Tuning a minibinder against a Flavobacteriaceae RNA-binding protein

A glutamate juts from a largely helical face of this target, its negative charge set among leucines and a phenylalanine. The target is an RNA-binding protein from a Flavobacteriaceae bacterium, and the binder was an 81-residue helical minibinder. All structures and binding effects here were predicted by computer, not measured.

Target sequence: MSKRKFDIQKLSEVITEFSNQKQINPGLYNVRISEIWKNTMGKNILAYTEKVSLKKDKLYVKIKSSALKEELRFGESKITKLLNENIGSNSIKQIVFY

Starting binder: NRFRYDIADLRLEIAKRLIKRAKREARRRGASPRLIRRIDRLERRANRAERLFKRGAPLRILVRSVSAVYKAAGRLVADLD

Modelled complex:
């Protein structure tokens, strides 16, 4: 089977179309998701939050306290709903506490 | 304003779980009477906040009541860690 897509012209077309679309700056997007976490969960939980990162449809949240982490896991479904309402879309399907 | 109501409700739920956890830990350790009284006061404040929800209190009152217990519950668990 020959290798199919070494057509440089097709690759150029894909790159051009993608670069014409305005993408949210990744650094600004991460700042926005952290602000949404803070606004939903409050400063008290934020104090134990080490990192917040949205990768595709999963929100990764590093929590310093094992006790808090376990209790937040029980509320994952409700937390997800409220975060998505704050975002204005169903961007988050799951929260992974680590 | 329903969104802010739902945030207050979530925070109260978390606060109640943290208080219950603190109560279990205090019993396991044989906590001092002072710590037990602190946990009991916080539990009463959480119960009061829940009653305010059931009565349909104004959002401002709900948020104030929940914020106080939520902050204190977080501190309580941190003090036990």
């Amino acid at each position: 089977m020959s290798k199919r897509k070494f057509d440089i012209q097709k690759l150029s077309e894909v790159i051009t179309e993608f670069s014409n679309q305005k993408q949210i700056n990744p650094g600004l997007y991460n700042v926005r998701i952290s602000e949404i976490w803070k606004n939903t969960m409050g400063k008290n939980i934020l104090a134990y939050t080490e990192k917040v990162s949205l990768k595709k449809d999963k929100l990764y949240v590093k929590i310093k306290s094992s006790a808090l982490k376990e209790e937040l896991r029980f509320g994952e479904s409700k937390i997800t709903k409220l975060l998505n309402e704050n975002i204005g879309s169903n961007s988050i399907k799951q929260i992974v506490f680590y | 304003n329903r969104f802010r109501y739902d945030i207050a409700d979530l925070r109260l739920e978390i606060a109640k779980r943290l208080i219950k956890r603190a109560k279990r830990e205090a019993r396991r350790r044989g906590a001092s009477p002072r710590l037990i009284r602190r946990i009991d006061r916080l539990e009463r404040r959480a119960n009061r906040a829940e009653r305010l929800f059931k009565r349909g209190a104004p959002l401002r009152i709900l948020v104030r009541s929940v914020s106080a217990v939520y902050k204190a519950a977080g501190r309580l668990v941190a003090d036990l860690d």

The binder's first helix lay along the target's L68, E71, L72, F74, K78 and L82, while its third faced M41, N44, I45 and Y48. Each round made one mutation in the running best, initially the starting binder.

The first round was R17→D, replacing a binder arginine that formed a salt bridge with the target's E71 and leaned on F74. The starting design was predicted to be by far the better binder. The variant could not be placed reliably on the target, plausibly because a short, negative side chain now faced a negative partner.

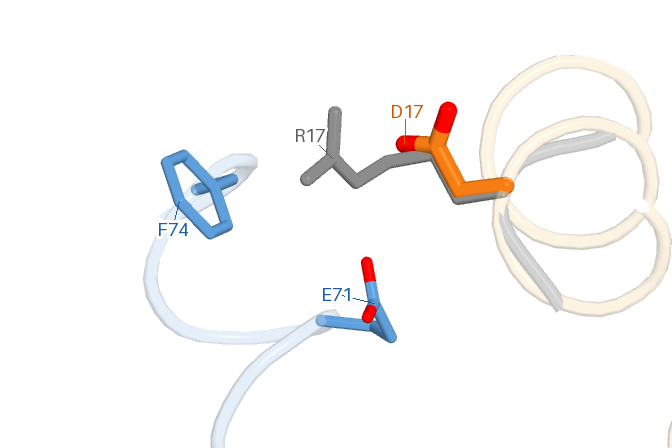
R17→D, laid onto the earlier design's pose near the target's E71 and F74, with the old side chain gray, the new one orange and target residues blue. These views use one predicted model apiece and draw its polar contacts as dashes; the text counts only contacts that most of the models share.

R17→K changed the same arginine, with its contacts to the target's E71 and F74, while keeping the charge. The model expected binding to fall steeply, and again found no trustworthy arrangement. Charge alone seemed insufficient: arginine's broad, flat tip may pair with a carboxylate and lie against a ring in a way neither lysine nor aspartate can.

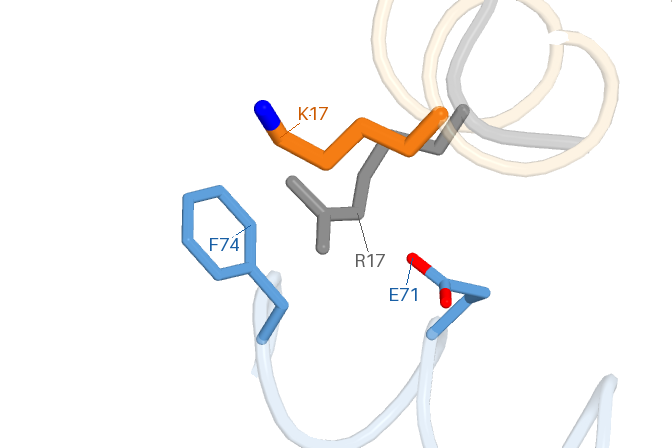
R17→K beside the target's E71 and F74.

Near the binder's N-terminus, F3→H replaced a ring resting on the target's E85 and N86. Predicted binding improved, and this became the running best. Histidine kept those contacts, added hydrogen bonds to both residues and reached L82. Elsewhere, the binder's I7 met L82 and its D9 lost a salt bridge to the target's K78. A polar ring probably suited these polar neighbors better.

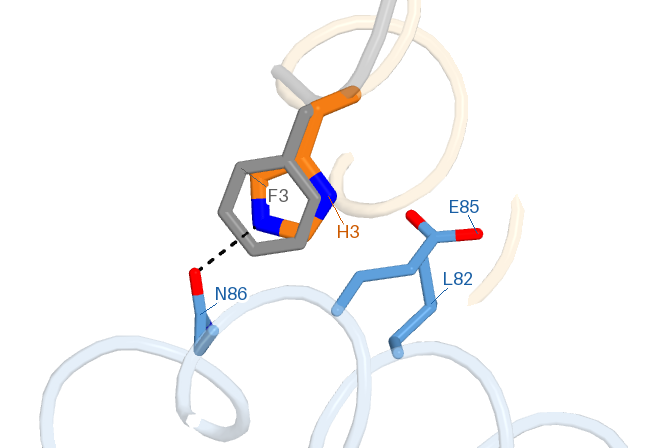
F3→H with the target's L82, E85 and N86.

R21→E reversed the charge of a binder residue that lay against the target's A67 and formed a salt bridge with E71. The mutation greatly loosened modelled binding. The new glutamate sat close to E71, so repulsion likely replaced attraction. Farther along, the binder's H3 and I7 also lost contact with the target's L82.

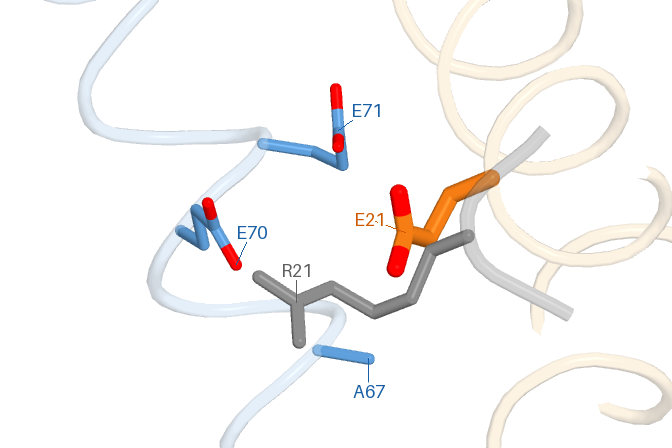
R21→E near the target's A67, E70 and E71.

R11→K swapped a binder arginine that hydrogen-bonded to the backbone of the target's N39 and T40. According to the model, binding decreased sharply, and the complex had no dependable geometry. Arginine can donate hydrogen bonds to neighboring backbone carbonyls at once, which the shorter lysine may have been unable to reproduce.

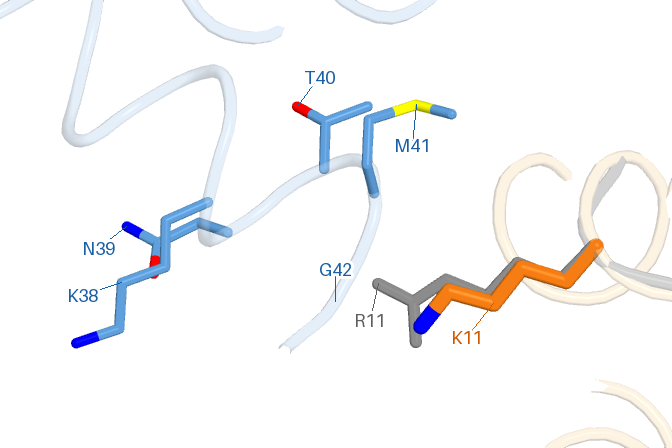
R11→K beside the target's K38 through G42.

In E13→W, the outgoing binder glutamate lay against the target's K78 and formed a salt bridge with it. The variant was predicted to bind more tightly and took over as the running best. Tryptophan spread across the target's F74, G75 and K78. Glycine leaves room for a large ring, and covering that patch probably outweighed an exposed salt bridge. At the target's L82, the binder's D6 came into contact as H3 and I7 drew away.

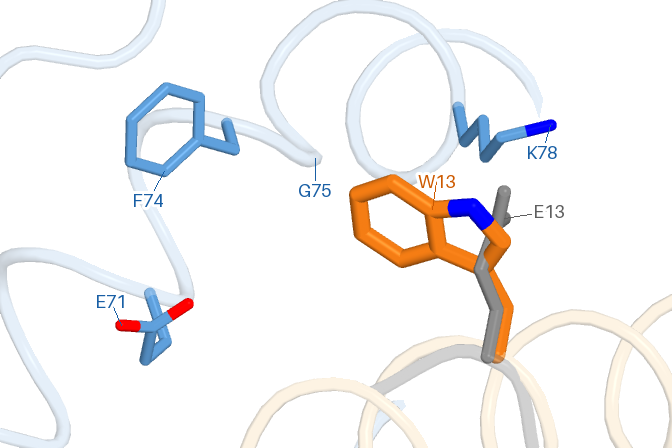
E13→W with the target's E71, F74, G75 and K78.

H3→R exchanged the binder histidine, which now hydrogen-bonded to the target's E85 and N86 and rested on N86. The variant was expected to roughly match the running best, so histidine stayed. Arginine retained the contact and hydrogen bond with N86, though not the bond to E85, suggesting that another sizeable polar side chain could serve here.

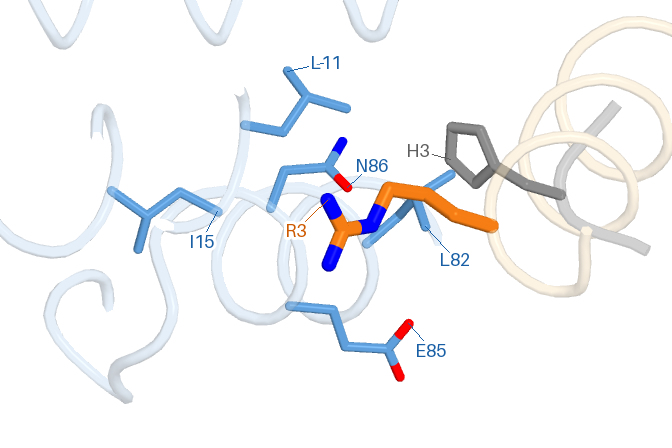
H3→R among the target's L11, I15, L82, E85 and N86.

H3→A trimmed that same histidine, the partner of the target's E85 and N86, to a methyl group. The model expected a large drop in binding. Alanine only grazed N86 and made no hydrogen bonds. As with arginine, the binder's I7 replaced D6 against the target's L82, so that shift was an unlikely culprit. The position seemed to need reach, preferably with a polar end.

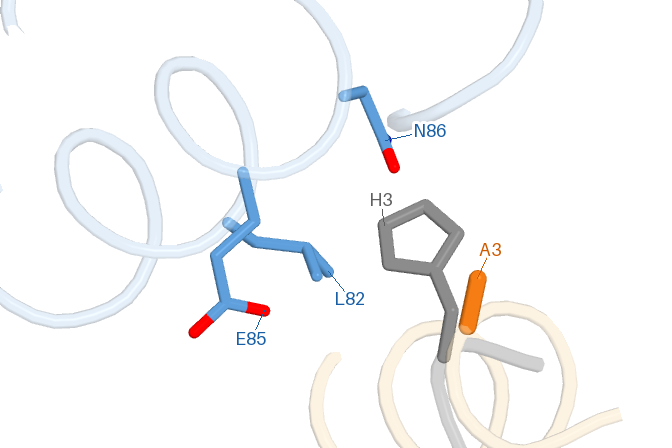
H3→A near the target's L82, E85 and N86.

On the binder's third helix, G74→V put a side chain on a glycine that only brushed the target's Y48. Computed binding improved, and the mutation joined H3 and W13 in the running best. Valine nestled against the target's N44, I45 and Y48, probably filling a gap with nonpolar surface.

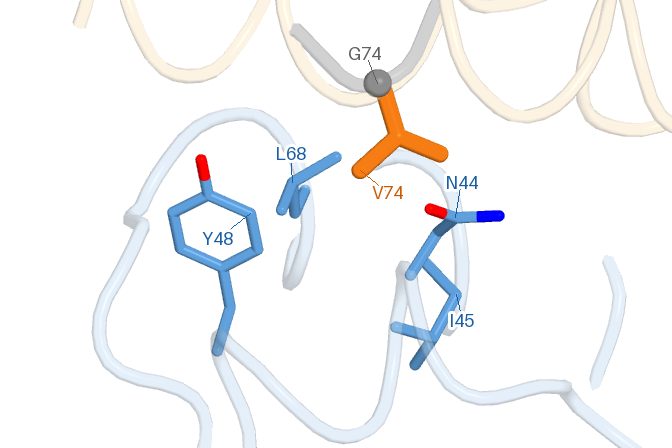
G74→V with the target's N44, I45, Y48 and L68.

L18→K replaced a binder leucine that sat against the target's L68 and E71. The mutation weakened predicted binding severely, leaving the binder's placement uncertain. Although lysine might in principle pair with E71, the likelier effect was to push a charge into a greasy contact beside L68.

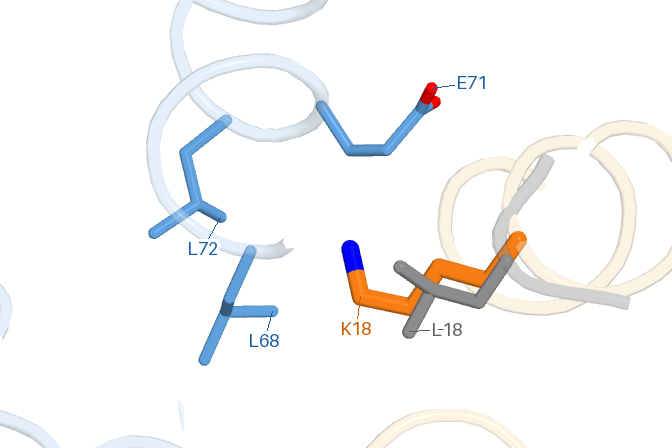
L18→K near the target's L68, E71 and L72.

At the binder's C-terminus, D81→M changed an aspartate that touched the target's S65 and S66, hydrogen-bonding to S65 and to the backbone of S66. According to the model, binding was essentially unaffected, and the aspartate was kept. Methionine merely skimmed the target's A67. The lost bonds may have been worth little at an exposed chain end, where water competes for them.

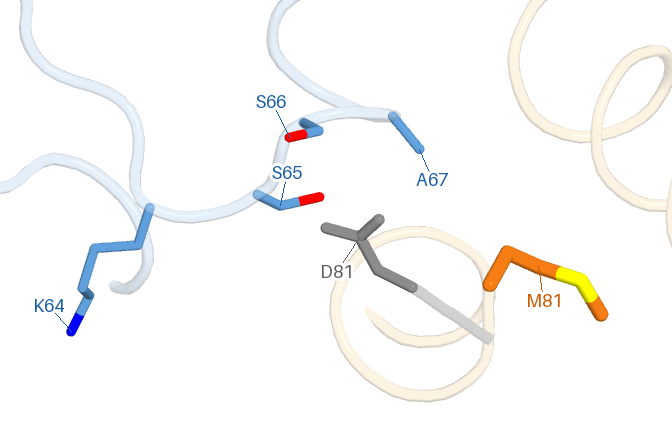
D81→M beside the target's K64, S65, S66 and A67.

K71→Q removed the charge from a binder lysine resting on the target's N44. The variant was predicted to bind about as tightly as the running best and was not adopted. Glutamine made the same contact, suggesting that the charge contributed little.

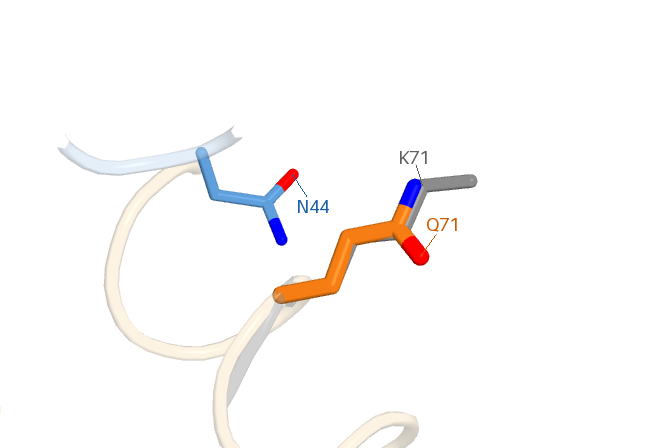
K71→Q next to the target's N44.

D6→E lengthened a binder aspartate that touched the target's L82 and sat near the like-charged E85. The variant was expected to be about level with the running best, which stood. Glutamate gained a salt bridge to the target's K81 and still touched L82, but remained close to E85. An exposed ion pair beside a lingering repulsion may have offered little net benefit.

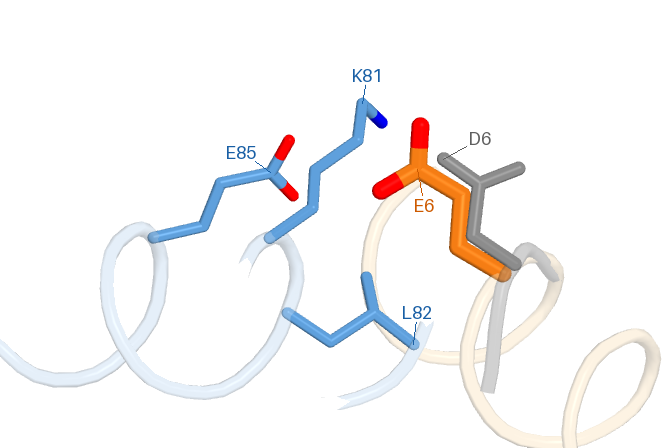
D6→E with the target's K81, L82 and E85.

A78→V enlarged a binder alanine lying against the target's Y48. The model expected binding to hold, and alanine was retained. Valine met the same tyrosine, while the binder's D81 sat less snugly against the target's S65. The added bulk apparently found nothing new to cover.

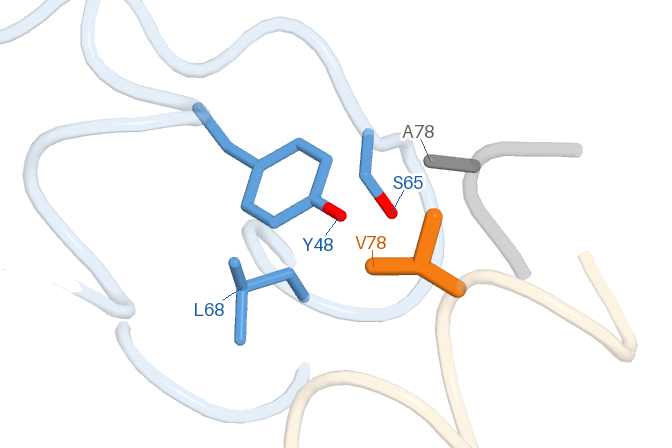
A78→V near the target's Y48, S65 and L68.

A78→P put proline in place of that alanine beside the target's Y48. Predicted binding remained comparable, so the running best was unchanged. Proline had only slight contact with Y48, but the binder's V77 shifted from the target's A67 to Y48, and its L80 picked up A67. The binder's R24 lost a salt bridge to the target's E71. Proline usually disrupts helices, but so near the chain's end its neighbors may have been free to compensate.

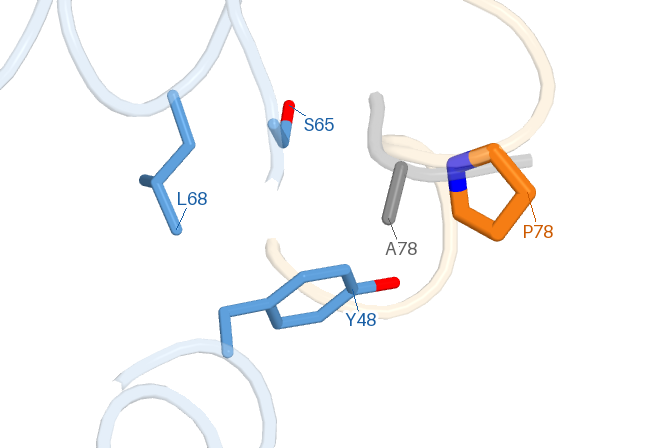
A78→P near the target's Y48, S65 and L68.

K71→I gave the binder a branched, nonpolar residue where lysine had touched the target's N44. The mutation left modelled binding about the same and was not carried forward. Isoleucine also rested on N44. With lysine, glutamine and isoleucine performing alike, this contact seemed largely indifferent to chemistry.

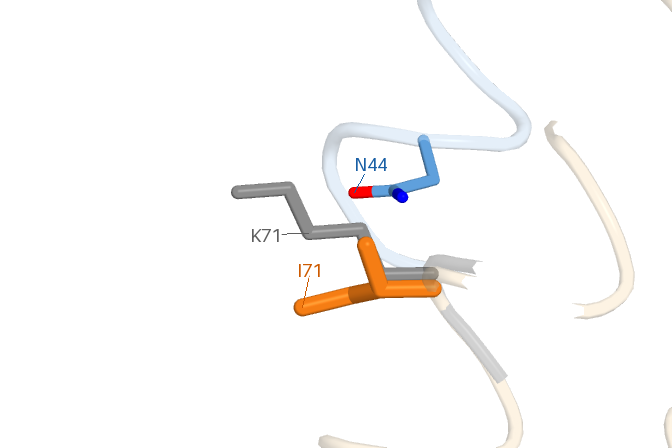
K71→I next to the target's N44.

The best design overall carried F3→H, E13→W and G74→V. It was predicted to bind far better than the starting design, with a confidently modelled interface.

Final binder: NRHRYDIADLRLWIAKRLIKRAKREARRRGASPRLIRRIDRLERRANRAERLFKRGAPLRILVRSVSAVYKAAVRLVADLD

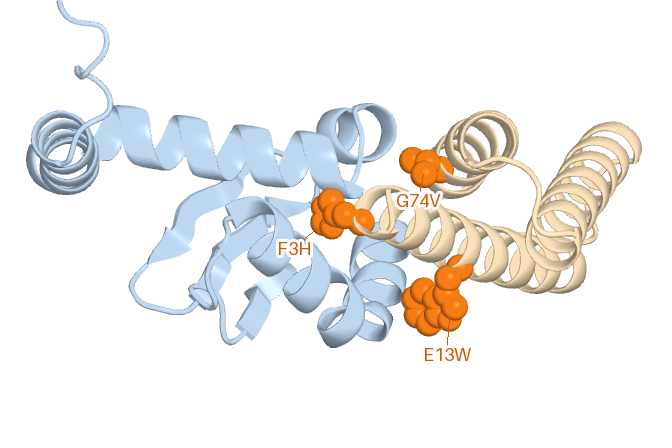
The final complex, with the target pale blue, the binder pale orange and the side chains that differ from the start as orange spheres.

The predictions favor a binder that meets the target's acidic E70 and E71 with arginines, at binder positions 17 and 21, and offers another at position 11 to the backbone of the target's N39 and T40. They favor nonpolar cover nearby: leucine at 18 against the target's L68, tryptophan at 13 over F74, G75 and K78, and valine at 74 against N44, I45 and Y48. Binder position 3 does best with a sizeable hydrogen-bonding residue, histidine or arginine, reaching the target's N86. The binder's L10, I14 and Y70 also lay against hydrophobic target residues, but were never varied.

Binder positions 6, 71, 78 and 81 tolerated the substitutions tried, without predicted gain. What the predictions argue against is acid facing the target's E71, lysine as a stand-in for arginine at binder position 11 or 17, lysine in place of the leucine at 18, and a side chain at 3 too short to engage the target.